The surface this nanobody covers on its target, a ketosteroid isomerase-like protein from Actinomycetes, combines strands rich in phenylalanine and leucine, a helical stretch bearing tryptophan and arginine, and loops with several polar residues.

Target sequence: MSAEVLDLVTRWAAAEQANDAQALDALLADGFVGVGPLGFVLTREQWLVRFDNGLVNNAFVVEEPQVHEHGAAAVVVGVDAQQTTFGGRDNSGRFRLTLSAVRQETAWKIASIHLGPLQQLAG

Starting nanobody sequence: QLQLVESGGGLVQAGGSMRLSCAASGTISNYIIGWHRQAPGKQRELVARIVGGSTYYDDSVKGRFTISRDNTKNTVYLQMNSLKVEDTAVYYCAAYGWTSLQPAYWGQGTQVTVSS

In silico complex, binder last:
Amino acid sequence: MSAEVLDLVTRWAAAEQANDAQALDALLADGFVGVGPLGFVLTREQWLVRFDNGLVNNAFVVEEPQVHEHGAAAVVVGVDAQQTTFGGRDNSGRFRLTLSAVRQETAWKIASIHLGPLQQLAG
Amino acid sequence: QLQLVESGGGLVQAGGSMRLSCAASGTISNYIIGWHRQAPGKQRELVARIVGGSTYYDDSVKGRFTISRDNTKNTVYLQMNSLKVEDTAVYYCAAYGWTSLQPAYWGQGTQVTVSS
Repeated sequence: MSAEVLDLVTRWAAAEQANDAQALDALLADGFVGVGPLGFVLTREQWLVRFDNGLVNNAFVVEEPQVHEHGAAAVVVGVDAQQTTFGGRDNSGRFRLTLSAVRQETAWKIASIHLGPLQQLAG
Repeated sequence: QLQLVESGGGLVQAGGSMRLSCAASGTISNYIIGWHRQAPGKQRELVARIVGGSTYYDDSVKGRFTISRDNTKNTVYLQMNSLKVEDTAVYYCAAYGWTSLQPAYWGQGTQVTVSS
């Protein structure tokens, strides 16, 4: 069981909940690619600038993470549950999370995040 | 707080063309920008979105409408060609966060009327 990858996911969720772009920056690989819930592909810089642009997480939890290790890579599948506002307006949601991680020298880094539709009832 | 102001609406004959503009008070490259429209008696519907070089179009306007942006003018455009009477609506500019599903900021809207 990959305790290191689960720790990475926990630290990611904590950075998002804290709205801490510097903490998040430390977790992302240089070639990071994000995909938001509307299906648009985002650069590393676009992902990091979200908090300056008015995103506020009040709660950010990864539920039911399942880790699939493949040597120096891992895929995490779970549910991303957020209580968020954007520009002061409610933007809370639950999403299917797919997160890719890579082992770089002594640390795992997040290579990609994809937030997609969730086909189960929320809550 | 982002403010959005639409312009360019008016009356146009079916088959004609019109360009709408959405001027923003903040840096538009920091948002997903969309055009929505609301015809009389109908729900507001998505028309198009743009972020970076990526675009999305509703099937009803695909091939006829083009969304684009000019970051130096902090403005997003909707070029509407081959206009039909059913394109008559109030058109709204909207801004989304990068990882949001719903717009946070809306413009006041601009009326587009397509006459036969």

Numbering is sequential along each chain, not by an antibody scheme. Initially, the binder's CDR1 meets target Phe40, Asn53 and Phe86, CDR2 rests on target Leu38 and Phe40, and CDR3 stretches across helix, strands and loops. Every structure here, like every gain or loss in binding, is a computational estimate rather than a measurement. Each candidate is made from and compared with the current lead, beginning with the starting design.

Q: How does N30G+I32F in CDR1 compare with the start?

A: It is expected to be a much weaker binder. In the start, binder Asn30 lies against target Asn53 and shares a backbone hydrogen bond with it, while binder Ile32 meets target Phe40. The candidate has no reliable modelled pose, so losing one side chain cannot be separated from enlarging the other.

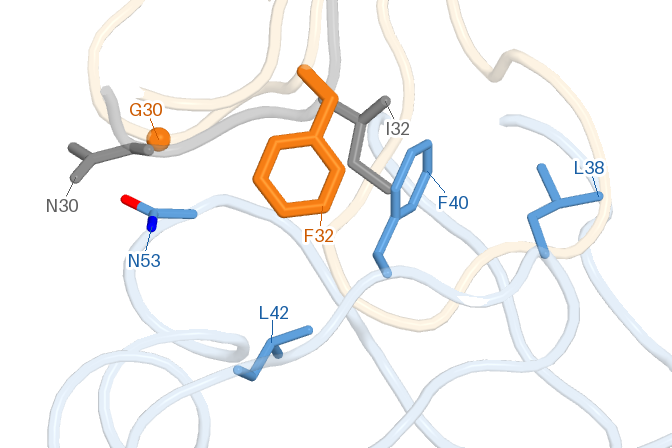
N30G+I32F near target Phe40 and Asn53, with old side chains gray, new ones orange and target residues blue. Dashes in these pictures mark polar contacts in a single prediction; a bond that most other predictions lack is treated as absent in the text.

Q: What does Y56F+S100E, spanning CDR2 and CDR3, do?

A: This candidate is expected to be a stronger binder and becomes the current lead. Binder Ser100 meets only target Asn91, whereas the longer Glu100 also reaches Leu55 and Phe86. Binder Phe56 grazes target Phe40, where Tyr56 has no steady contact, and binder Ala104 loses its backbone hydrogen bond to target Arg89. Glutamate's reach may explain the gain, though neither mutation is isolated.

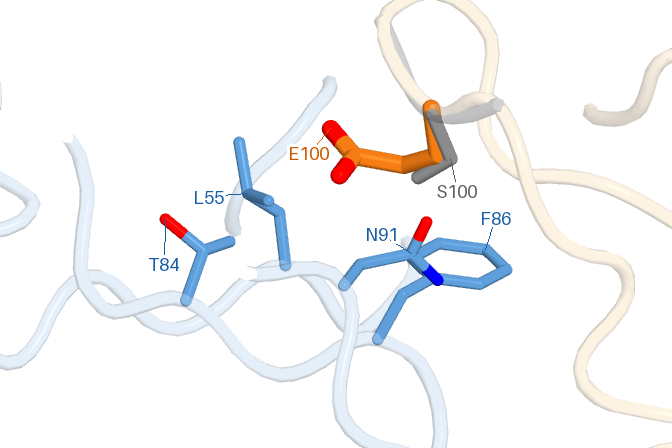
S100E beside target Leu55, Thr84, Phe86 and Asn91.

Q: What follows from adding a methyl group in CDR3 with G97A?

A: A far weaker binder is expected. Binder Gly97 just brushes target Phe86, and the alanine version cannot be placed with confidence. The loop may need glycine's small size or backbone freedom.

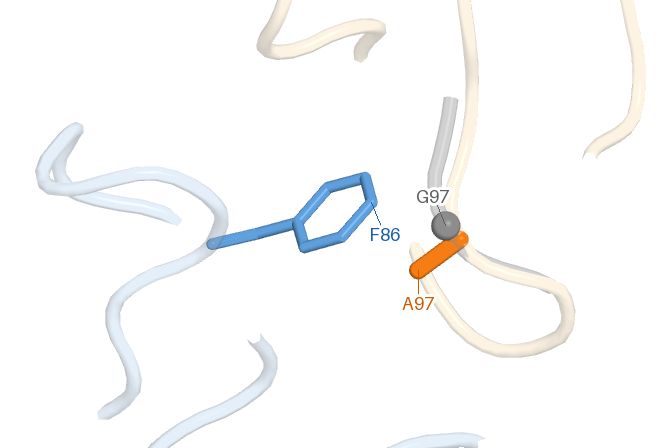
G97A beside target Phe86.

Q: How does the hydrophobic pair I32L+L101F fare?

A: It is expected to bind much more weakly. In the current lead, binder Ile32 meets target Phe40, and binder Leu101 nestles among target Pro37, Leu38 and Phe95, its backbone hydrogen-bonded to Asn91. No dependable pose emerges. Shape may matter beyond hydrophobicity at either position.

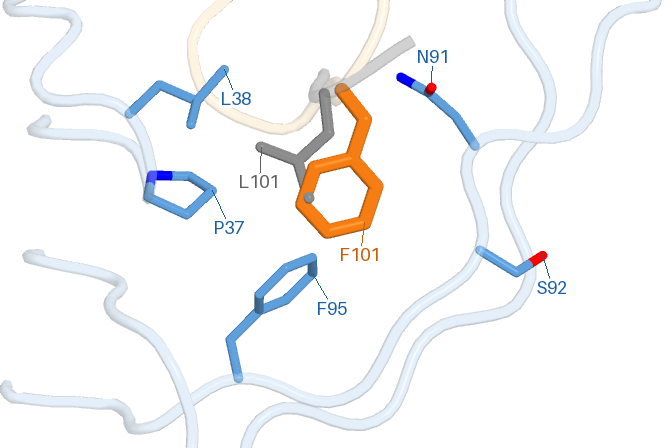
L101F near target Pro37, Leu38 and Phe95.

Q: What about N30Y alone?

A: Expect a much weaker binder. Binder Asn30 engages target Asn53, but the contacts of Tyr30 are uncertain. A bulky ring may fit poorly where a compact amide sits.

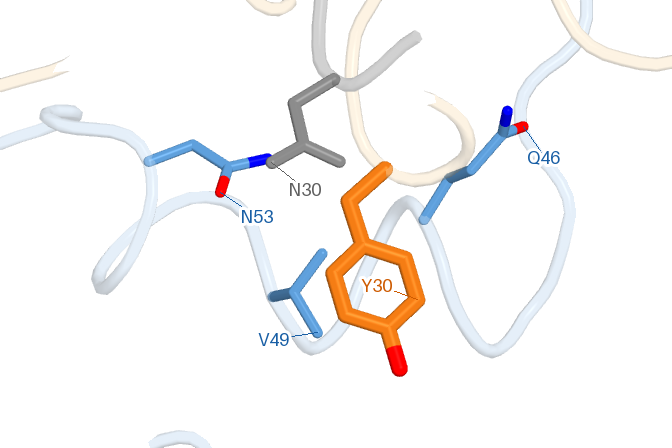
N30Y near target Gln46, Val49 and Asn53.

Q: Where does I32A+T99V rank?

A: It is expected to be a far weaker binder, with no trustworthy pose. Alanine shortens the binder side chain facing target Phe40, while valine removes the hydroxyl of binder Thr99, which sits against target Trp47 and Arg50. Either could be responsible.

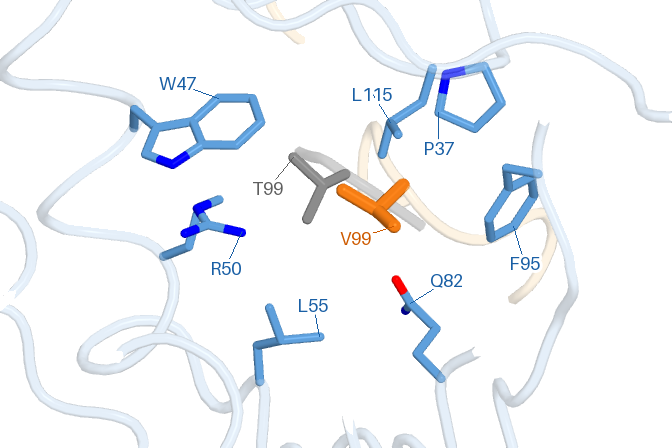
T99V near target Pro37, Trp47 and Arg50.

Q: W98D+E100S moves a negative charge along CDR3. What happens?

A: Predicted binding falls sharply, and the new contacts are unresolved. Aspartate puts a charge where binder Trp98 covers target Leu42, Gln46 and Arg50, and serine probably gives up glutamate's reach to target Leu55 and Phe86. Both may cost packing.

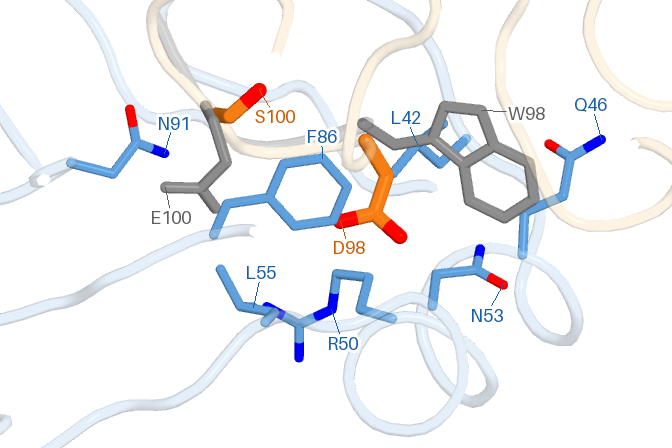
W98D+E100S near target Leu42, Gln46, Arg50, Leu55 and Phe86.

Q: What is the effect of I32R?

A: The result is expected to be a much weaker binder, and it finds no convincing pose. Binder Ile32 offers target Phe40 a compact hydrocarbon surface, which a long, charged arginine probably cannot match.

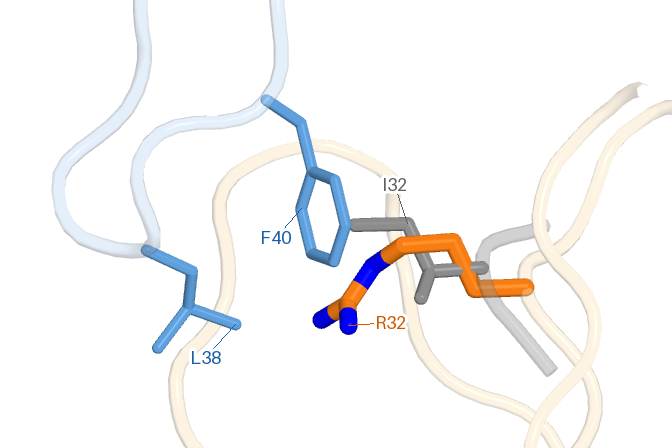
I32R beside target Leu38 and Phe40.

Q: How does redistributing bulk with T99F+L101G turn out?

A: This is expected to be a far weaker binder, and its placement is uncertain. Phenylalanine may crowd the space by target Trp47 and Arg50, while glycine removes the side chain that meets target Pro37, Leu38 and Phe95.

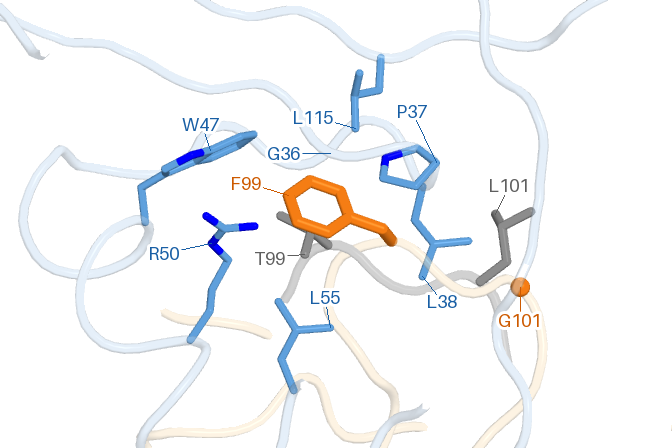
T99F+L101G laid onto the current lead's pose, near target Pro37, Leu38, Trp47 and Arg50.

Q: What comes of R49K+E100S?

A: A much weaker binder is expected, without a settled pose. Lysine keeps the charge of binder Arg49, which lies on target Leu38 and Phe40, but lacks its flat guanidinium group. Binder Glu100 is also shortened, so the lysine cannot take the blame alone.

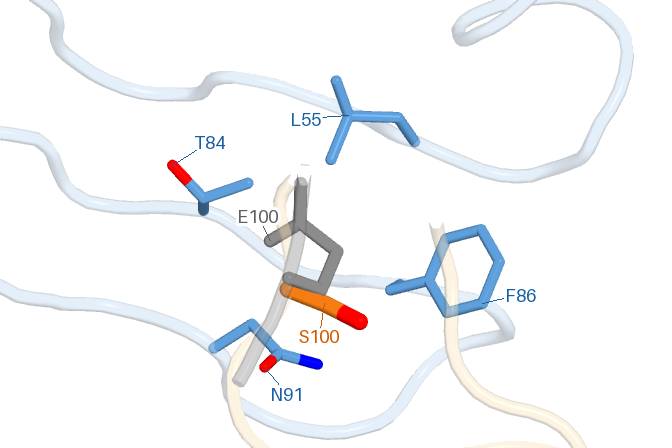
E100S beside target Leu55, Phe86 and Asn91.

Q: How does T99L+L101I compare?

A: It is expected to be a much weaker binder. Binder Leu99 keeps threonine's contacts with target Trp47 and Arg50 and adds Pro37 and Leu42. Binder Ile101 still meets target Pro37, Leu38 and Phe95 but lacks the backbone hydrogen bond to Asn91. That loss may contribute, though the contacts do not clearly explain so large a drop.

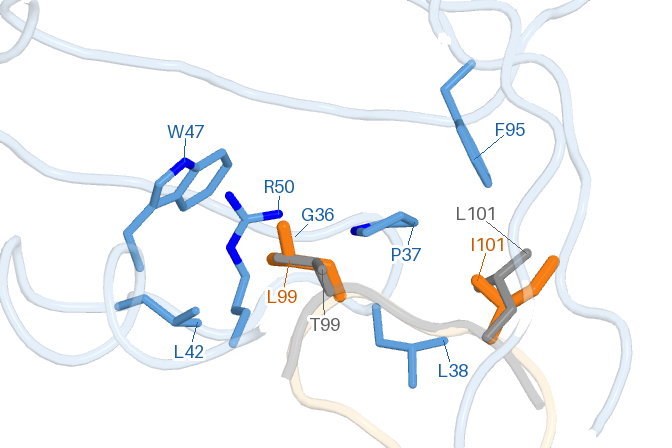
T99L+L101I among target Pro37, Leu38, Leu42, Trp47, Arg50 and Phe95.

Q: What does replacing two tyrosines through Y31D+Y105L do?

A: Binding is expected to be far weaker. Binder Tyr31 rests on target Phe86, and binder Tyr105 skims target Phe86 and Gly87. No reliable pose is found, but losing aromatic neighbors of Phe86 is a plausible cause.

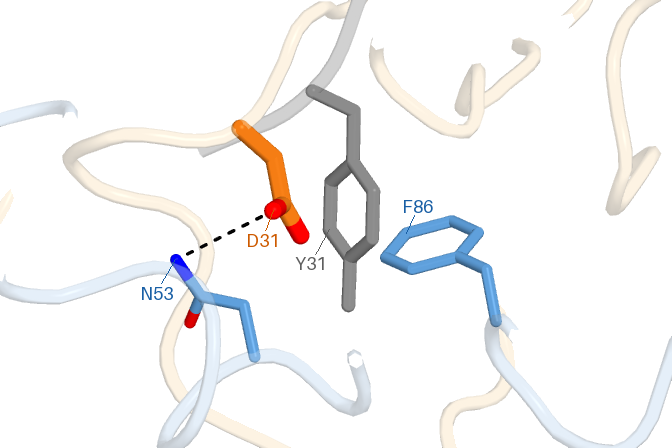
Y31D near target Asn53 and Phe86.

Q: What happens with E100L?

A: The candidate is expected to be a much weaker binder. The pose shifts, and binder Leu100 only grazes target Leu38, Asp90 and Asn91, leaving Leu55 and Phe86. Binder Trp98 and Thr99 gain contacts, but binder Asn30 parts from target Asn53 and binder Arg49 from target Leu38. Glutamate's length or polar tip may help hold the original arrangement.

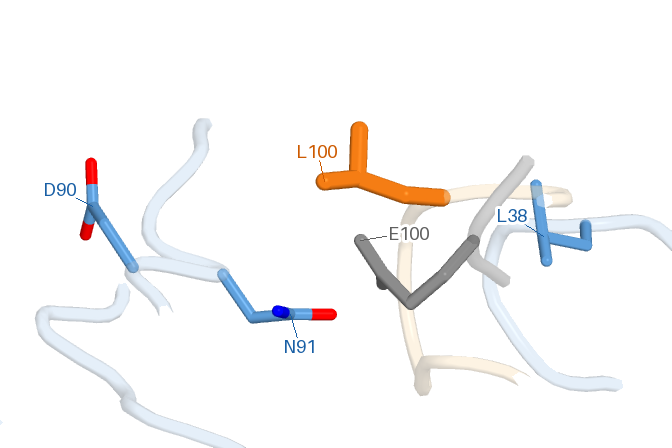
E100L near target Leu38, Asp90 and Asn91, with the old binder laid onto the new pose.

Q: How does F56D+A104G fare?

A: It is expected to be a stronger binder and takes over as the current lead. Binder Asp56 gives up the glancing contact with target Phe40. Where binder Ala104 presses on target Phe86 and Arg89, Gly104 only brushes these and Gly87. Binder Tyr105 gains a hydrogen bond to the backbone of target Asn53, and binder Trp106 reaches target Arg89, although binder Asn30 stops packing against Asn53. Glycine may let the loop resettle, but either mutation could carry the gain.

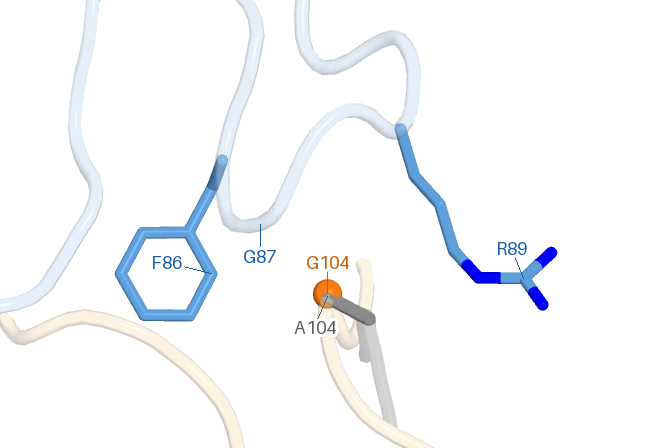
A104G beside target Phe86, Gly87 and Arg89.

Q: What about E100M+G104D?

A: This pair is expected to make a far weaker binder, with no clear pose. Methionine removes the charge beside target Leu55, Phe86 and Asn91, while aspartate adds bulk and charge by target Phe86 and Gly87. Their effects cannot be separated.

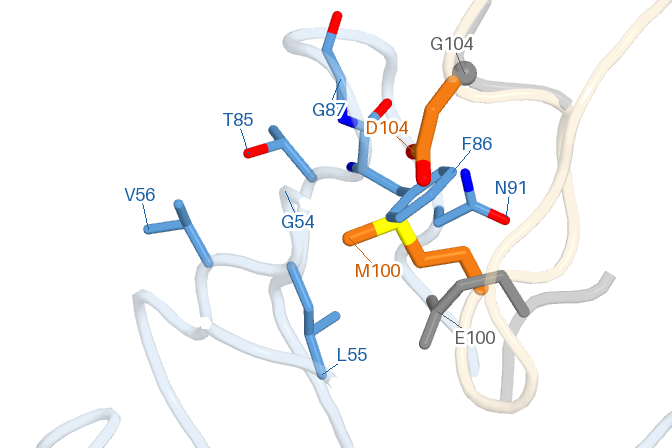
E100M+G104D laid onto the current lead's pose, near target Leu55, Phe86, Gly87 and Asn91.

Q: Where does T99F+Q102T rank?

A: A much weaker binder is expected. Binder Phe99 reaches target Gly36, Pro37, Trp47, Gln82 and Leu115, but forfeits threonine's hydrogen bond to Arg50. Binder Thr102 skims target Asp90 and Asn91 without glutamine's backbone hydrogen bond. Binder Arg49 and Trp106 also lose target Leu38 and Arg89, respectively. The new packing apparently cannot repay these losses.

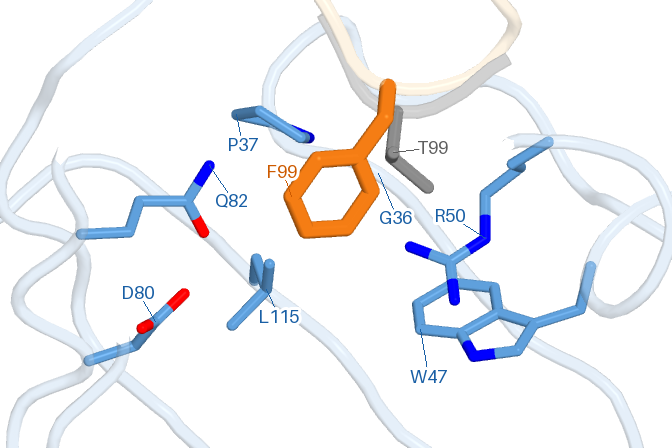
T99F among target Pro37, Trp47, Arg50, Gln82 and Leu115.

Q: What is the effect of W98L?

A: It is expected to be a stronger binder and becomes the current lead. Binder Leu98 keeps tryptophan's contacts with target Leu42 and Gln46 but not Arg50. Binder Asn30 now meets target Val49, while binder Tyr105 loses its hydrogen bond to target Asn53. A smaller hydrophobic residue may fit more easily beside the helix, though the contacts alone do not establish why.

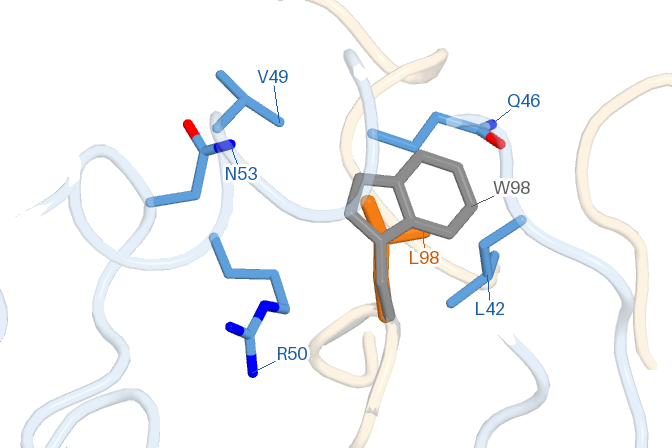
W98L near target Leu42, Gln46, Val49 and Arg50.

Q: What does P103L do?

A: It is expected to be a much weaker binder and cannot be placed reliably. Binder Pro103 makes only slight contact with target Phe86, Arg89 and Asn91, so its value may lie in shaping CDR3.

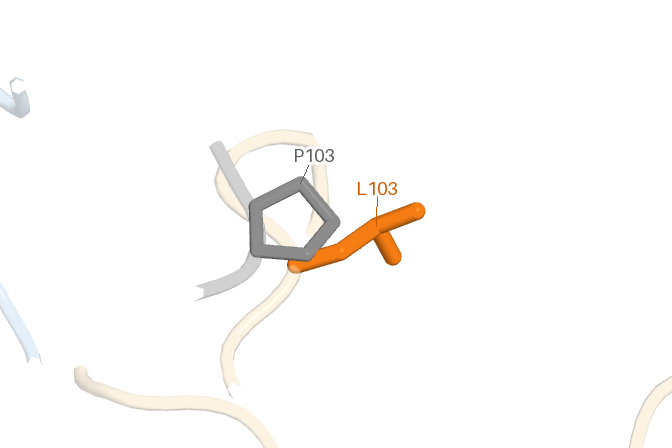
P103L, with no target residue close enough to be drawn.

The best design in this ranked series is the W98L candidate, which differs from the start by Y56D+W98L+S100E+A104G. It is expected to be a far stronger binder than the start, and its interface is predicted with confidence.

Final sequence: QLQLVESGGGLVQAGGSMRLSCAASGTISNYIIGWHRQAPGKQRELVARIVGGSTDYDDSVKGRFTISRDNTKNTVYLQMNSLKVEDTAVYYCAAYGLTELQPGYWGQGTQVTVSS

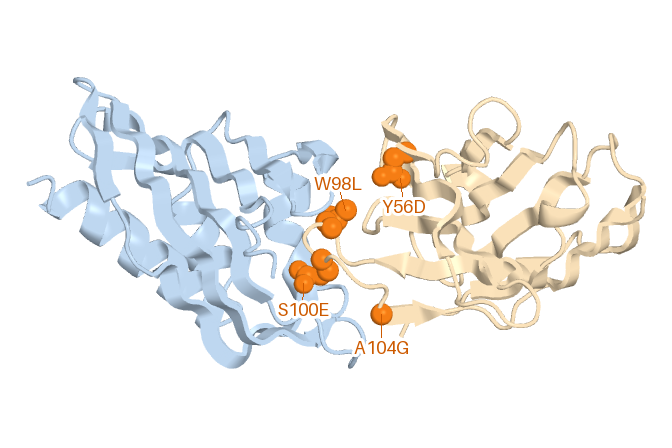
The whole final complex, with the target pale blue, the binder pale orange and side chains that differ from the start as orange spheres.

The predictions favor a binder that covers this target's hydrophobic patches with closely fitting side chains. Binder Ile32, Arg49, Val51 and Ser54 surround target Phe40; binder Arg49, Tyr96 and Leu101 cover target Leu38; and binder Tyr31 and Tyr105 flank target Phe86. In CDR3, they favor a medium hydrophobic residue at 98, a small hydrogen-bonding threonine at 99, a long polar glutamate at 100, and backbone hydrogen bonds from 101 and 102 to target Asn91. Binder Gly97 and Pro103 appear to maintain the loop's shape, while Asp56 and Gly104 are supported only as a pair.

The clearest things to avoid in the binder are a bulky ring at 30, arginine at 32, leucine at 100 or 103, and even an added methyl at 97. Hydrophobic replacements at 99 and changes at 101 also fare poorly, though always alongside another mutation. Extra hydrophobic contact alone does not ensure stronger predicted binding.